The starting design is a 65-residue minibinder that lays its first strand alongside a strand of its target, a DUF7678 domain-containing protein, while a loop and its first helix rest against a target helix. All structures and binding effects described here come from computation, not experiment.

Target sequence: MWHEGTIGIPKGDKYTIAHYWVKAYEEGSEYGINNGRISKLTIKIAGKITANYDRGWDIEPAEDDEATQIAYCILLQNYN

Starting design: QSEFYEVKIKRIGKDKPSKFSDDLREAIIKALEEVKKKNKGKERVSYKIDGKDYIEDIYIKKLKQ

Backbone hydrogen bonds join binder Q1, E3 and Y5 to the target strand at T6 and G8. Beside this pairing, binder Y5, V7, F20, I28, I29 and L32 cover a largely nonpolar surface that includes target I7, I70, C73 and I74. Each new design is made from, and compared with, the best so far, called the current lead.

The first design carries R25Y, replacing a helix arginine that hydrogen-bonds to target Q69 and lies against Y72 and C73. Predicted affinity falls sharply, and the model finds no reliable placement for the binder. A rigid ring probably cannot reproduce arginine's combination of a flexible stem and a hydrogen-bonding tip.

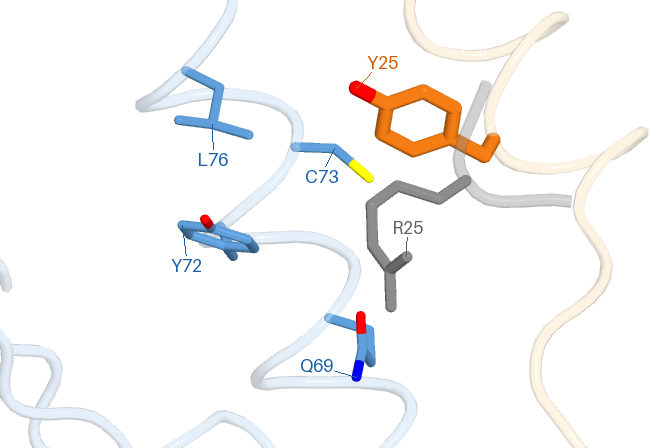
R25Y beside target Q69, Y72, C73 and L76, with the old side chain gray, the new one orange and target residues blue. Here and below, any dashes link polar atoms that lie close in one sampled model; the text counts only contacts that most of the models share.

I28L changes a residue about one turn along the binder helix, in contact with target C73. Computed binding goes up, and this design becomes the current lead. Leucine touches the same cysteine, so the contacts do not explain the gain, though moving the branch point away from the backbone may suit the helix.

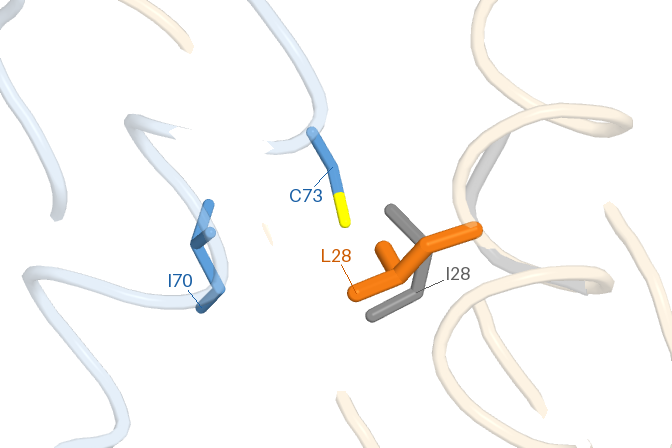
I28L near target I70 and C73.

The next design combines R11M, at a strand position without a steady target contact, and R25D, at the arginine that meets target Q69 and C73. The pair is computed to be strongly unfavorable, leaving no dependable pose. Short, negatively charged aspartate is a plausible culprit, but its effect cannot be separated from that of R11M.

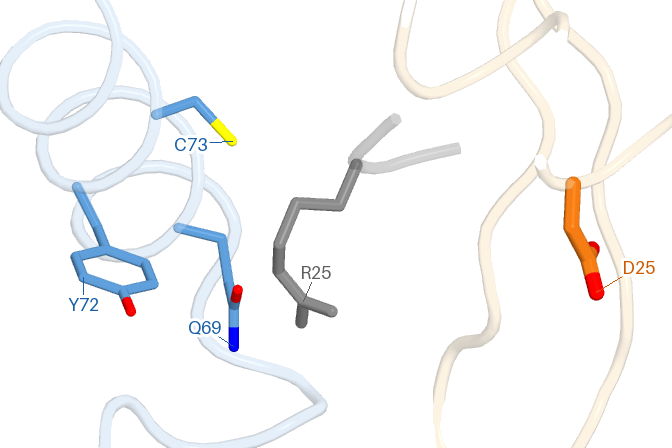
R25D laid onto the earlier pose, near target Q69, Y72 and C73.

K8R and I9V alter neighbors on the binder's first strand, where K8 has no consistent partner and I9 only grazes target E66 and I70. By the model, this design is far less likely to bind. Its position on the target becomes uncertain, although both substitutions preserve the general chemistry of the side chain.

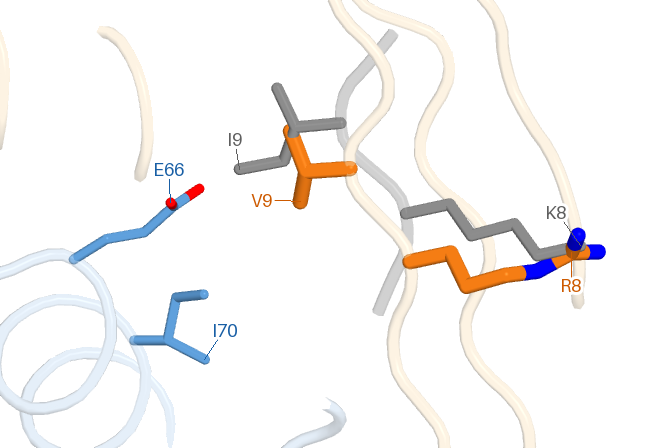
K8R and I9V laid onto the earlier pose, with target E66 and I70.

In the binder helix, I29V shortens a residue touching target C73, and L32K replaces one lying across C73, I74 and Q77. Computed binding drops steeply, and no well-defined complex emerges. Placing a charge against the nonpolar cysteine and isoleucine is probably costly, though the smaller residue at 29 may also contribute.

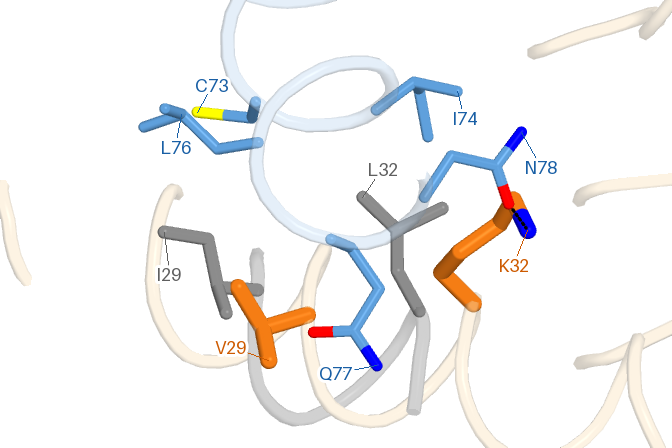
I29V and L32K facing target C73, I74, L76, Q77 and N78.

Y5W enlarges the strand residue that sits against target I7 and I74, while K19R changes a loop residue touching target E63. Together they are predicted to impair binding. Both new residues keep those partners, the backbone bond to target G8 survives, and binder L28 gains contact with target I70, so the contacts offer no clear explanation.

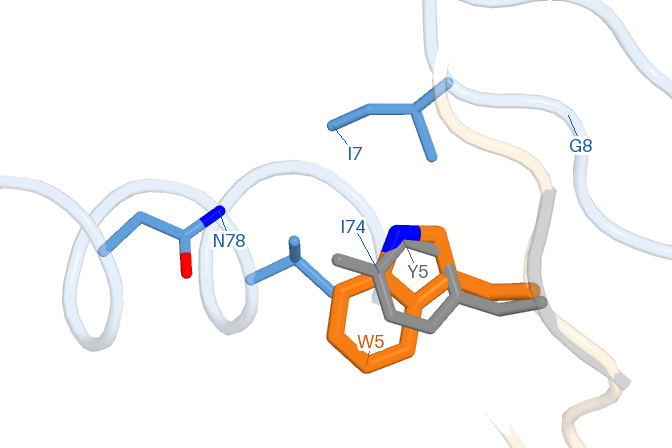
Y5W among target I7, G8, I74 and N78.

Another design pairs S21V, in a binder loop with no lasting contact at that position, with R25P, which removes the arginine meeting target Q69 and C73. Predicted affinity falls a long way, and the binder cannot be placed with confidence. Proline cannot donate a hydrogen bond and may distort the helix, although S21V could share the blame.

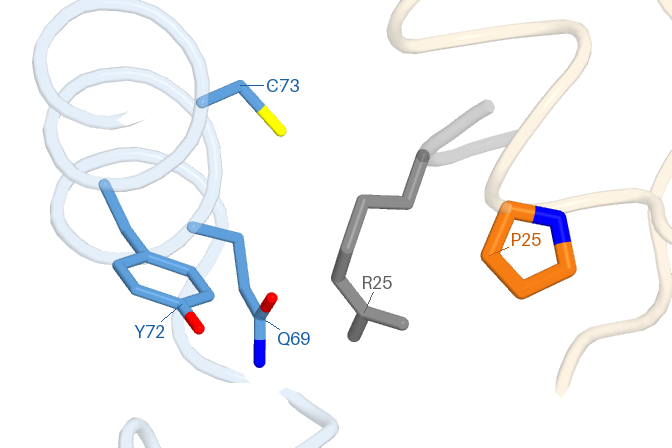
R25P laid onto the earlier pose, beside target Q69, Y72 and C73.

F4H exchanges a strand phenylalanine, which rests on target G8, Y15 and I17, for a smaller, more polar ring. The substitution is computed to be highly unfavorable and yields no trustworthy pose. In this setting, histidine probably covers that nonpolar patch less well.

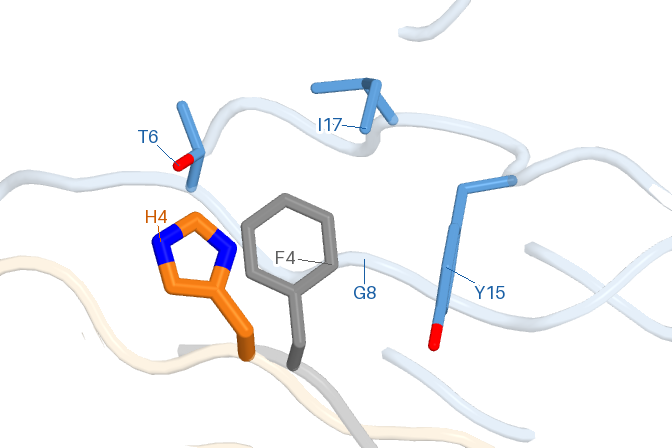
F4H laid onto the earlier pose, with target T6, G8, Y15 and I17.

I9V now appears alone, trimming the binder residue that brushes target E66 and I70. Computed binding goes down sharply, again without a settled pose. This substitution is therefore enough to produce the kind of loss seen when it accompanied K8R. Such light contact hardly explains the effect; the missing methyl group may matter to the binder's own packing.

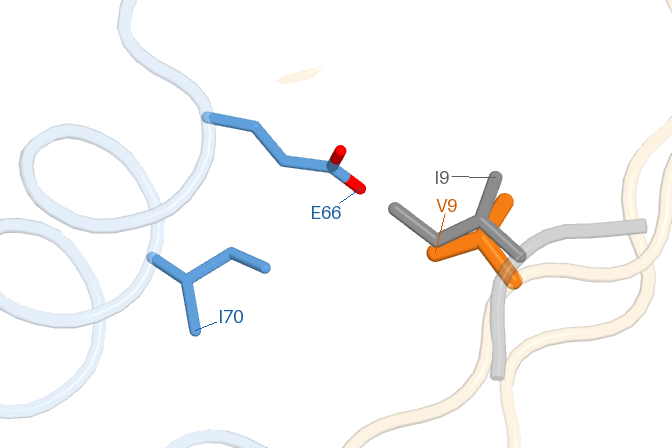
I9V near target E66 and I70.

L28I restores the original helix residue against target C73, and I49E puts a charge on the binder's second strand, at a site with no steady target contact. Predicted affinity is essentially unchanged, and the current lead keeps L28. Isoleucine still touches C73, and the glutamate finds no partner. Either leucine's advantage is modest or I49E offsets its loss.

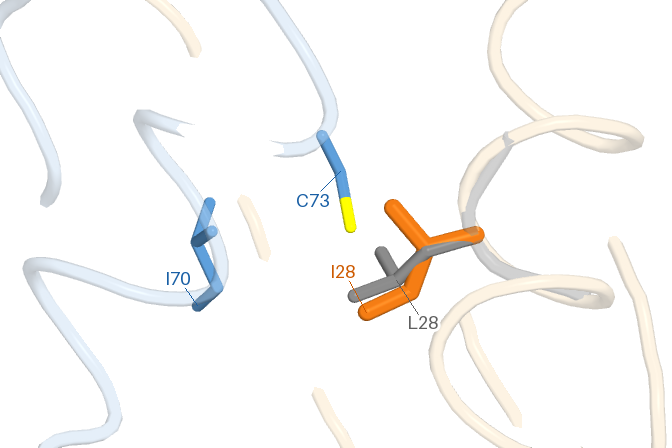
L28I beside target I70 and C73.

Q1M changes the binder's first residue, whose backbone hydrogen-bonds to target T6. The design is less likely to bind, by the model. Methionine keeps that bond and adds a backbone bond to target E4, so the contacts do not account for the decline. A polar side chain may simply suit the chain end better.

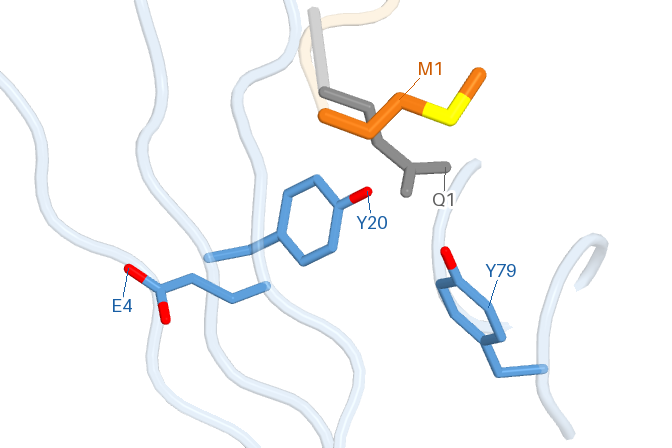
Q1M with target E4, Y20 and Y79.

L32V shortens the helix residue that spans target C73, I74 and Q77. Computed binding holds about level, and the substitution is not carried forward. Valine retains I74 and Q77 but loses C73, while binder L28 picks up target I70. The position appears to tolerate a smaller nonpolar side chain.

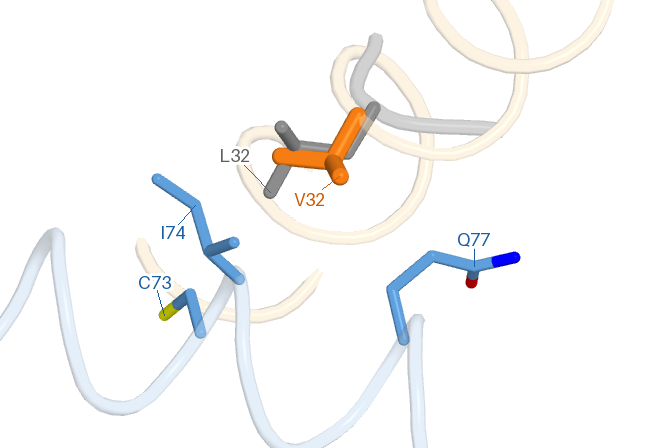
L32V facing target C73, I74 and Q77.

The next design combines F4H, at the ring that rests on target G8, Y15 and I17, with N39D, at a loop position lacking steady target contact. Predicted affinity rises greatly, and this becomes the current lead, with L28 retained.

The binder shifts on the target. Its H4 now lies against target G5 and T6, hydrogen-bonding to both the backbone and the side chain of T6. Binder S2 gains contact with target E4, and the backbone of binder E3 bonds to target E4 and Y20. In exchange, binder Q1 and S2 release target T6, and binder E3 releases target G8. Histidine seems to suit this new strand alignment, where it has polar partners. Yet F4H alone was strongly unfavorable in the model, and N39D is not tested alone, so the gain belongs to the pair. D39 makes no steady target contact, leaving its role unexplained.

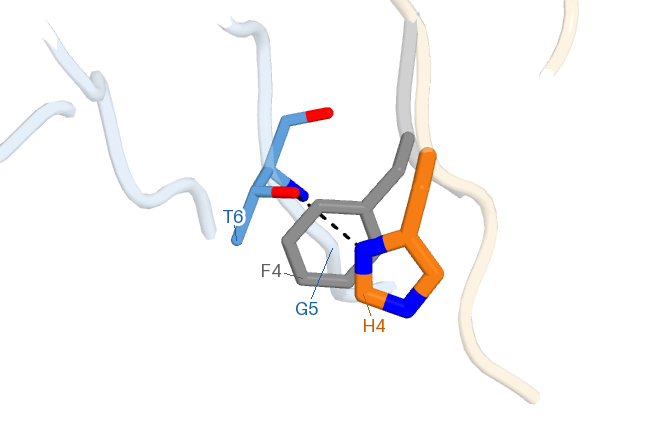
F4H beside target G5 and T6, with the old binder laid onto the new pose.

Y5N replaces a tyrosine that, in the shifted pose, pairs its backbone with target T6 and G8, contacts I7 and I74, and hydrogen-bonds to N78. The substitution is predicted to impair binding severely. Asparagine keeps only the backbone link to T6. Binder S2, H4 and K8 lose their contacts with target E4, G5 and P10, respectively, although binder E33 gains target Q77. The ring probably anchors the surrounding strand by bridging the target's strand and helix.

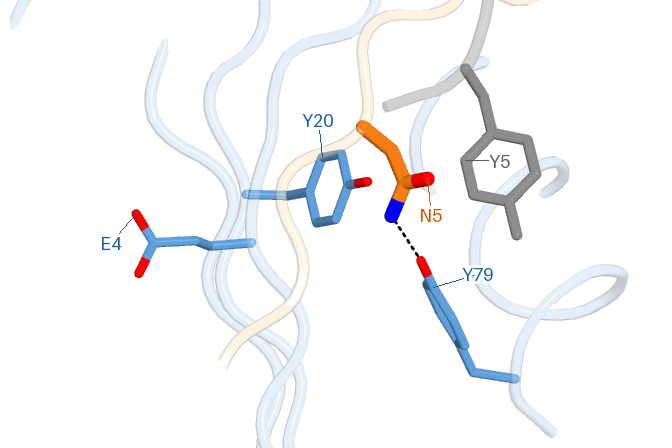
Y5N with target E4, Y20 and Y79, the old binder laid onto the new pose.

V7I adds a methyl group to a strand residue that touches target I70 and pairs its backbone with G8. Computed binding goes down by a wide margin. Isoleucine contacts target I74 instead and loses the G8 bond, while binder S2, E3 and E6 lose links to target E4, T6 and P10. The site seems too tight to accept extra bulk without disturbing the strand pairing.

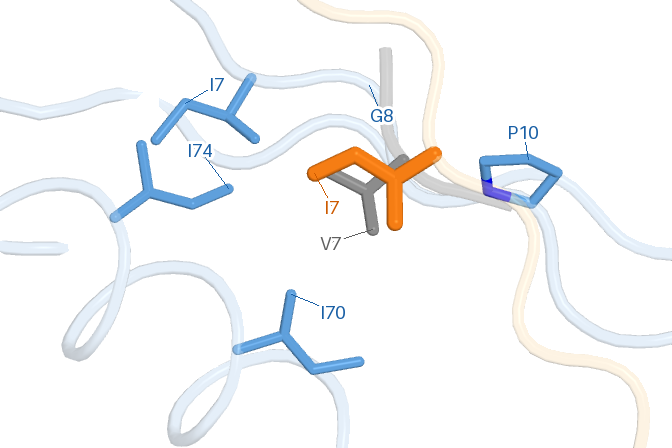
V7I among target I7, G8, P10, I70 and I74.

I9M and F20L both alter binder residues touching target I70; F20 also covers target E66 and Q69 and makes a backbone bond to E63. Predicted affinity falls. Both replacements still reach I70, and leucine keeps Q69, but it loses E63 and E66. Binder Y5 and V7 also part from target I74 and I70, and target P10 trades binder E6 for V7. The smaller residue at 20 may cover the helix less well, though I9M could contribute.

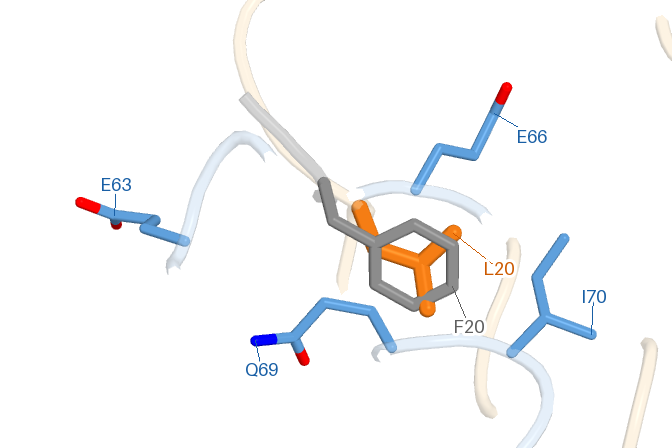
F20L against target E63, E66, Q69 and I70.

V7H puts a polar ring in place of the valine that meets target I70 and G8. By the model, the design is much less likely to bind, and no reliable pose is found. As with isoleucine, excess size is a likely cause, here compounded by polarity in a nonpolar site.

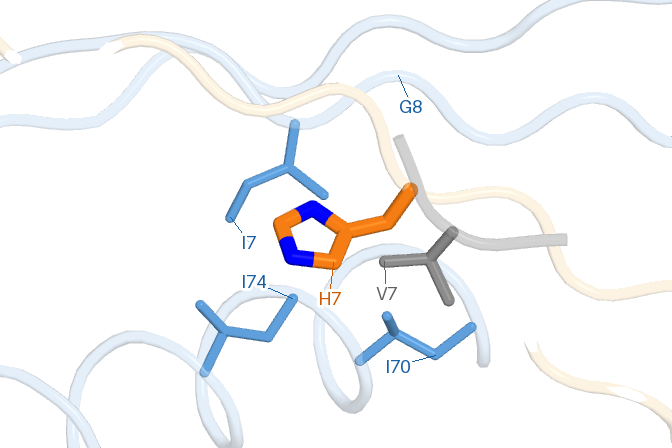
V7H laid onto the earlier pose, near target I7, G8, I70 and I74.

Y5R and V7L together change the strand residues that cover target I7, I70 and I74 and pair with its backbone at T6 and G8. The combination is computed to be very unfavorable, with no convincing placement of the binder. Arginine brings charge to a nonpolar surface and leucine adds bulk at position 7; either could be responsible.

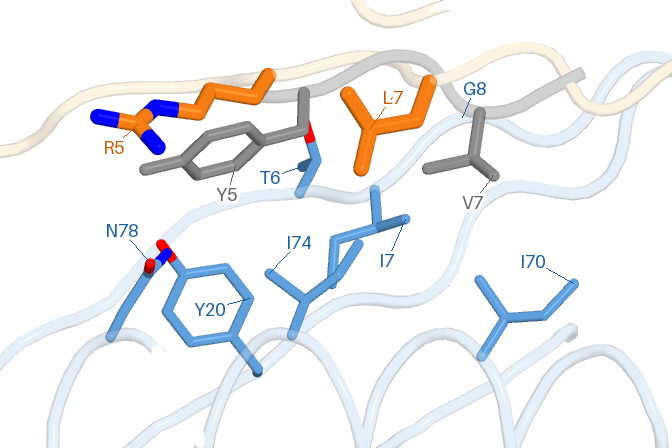
Y5R and V7L laid onto the earlier pose, with target T6, I7, G8, Y20, I70, I74 and N78.

The best design overall carries F4H, I28L and N39D. It is predicted to bind far better than the starting design, and its interface is modelled with confidence.

Final design: QSEHYEVKIKRIGKDKPSKFSDDLREALIKALEEVKKKDKGKERVSYKIDGKDYIEDIYIKKLKQ

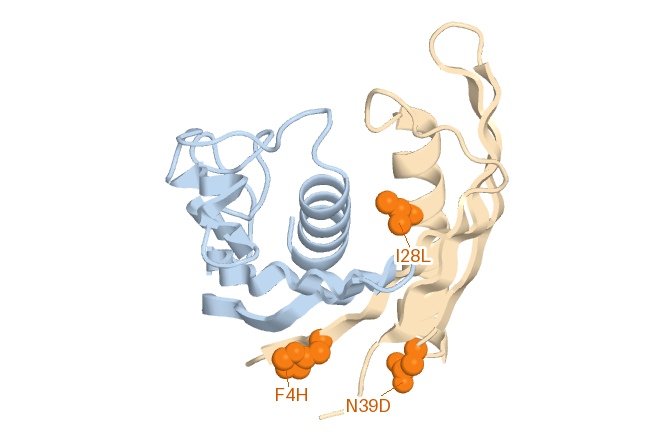
The final complex, with the target pale blue, the binder pale orange and the side chains changed by F4H, I28L and N39D as orange spheres.

The predictions favor a binder that pairs its backbone with target E4, T6 and G8 while covering the adjacent nonpolar surface of I7, I70, C73 and I74. On the binder strand, they prefer tyrosine at 5, which combines packing with a hydrogen bond to target N78, a compact valine at 7, and isoleucine at 9. Histidine at 4 supplies hydrogen bonds to target T6, but is favored only in company with D39.

Against the target helix, the predictions favor a binder with phenylalanine at 20, arginine at 25 to reach target Q69, and aliphatic residues at 28, 29 and 32, with valine tolerated at 32. They argue against enlarging position 7, shortening position 9, placing methionine at 1, or giving up Y5 or R25. Charged residues facing the nonpolar surface also look unfavorable, though that evidence comes only from paired substitutions.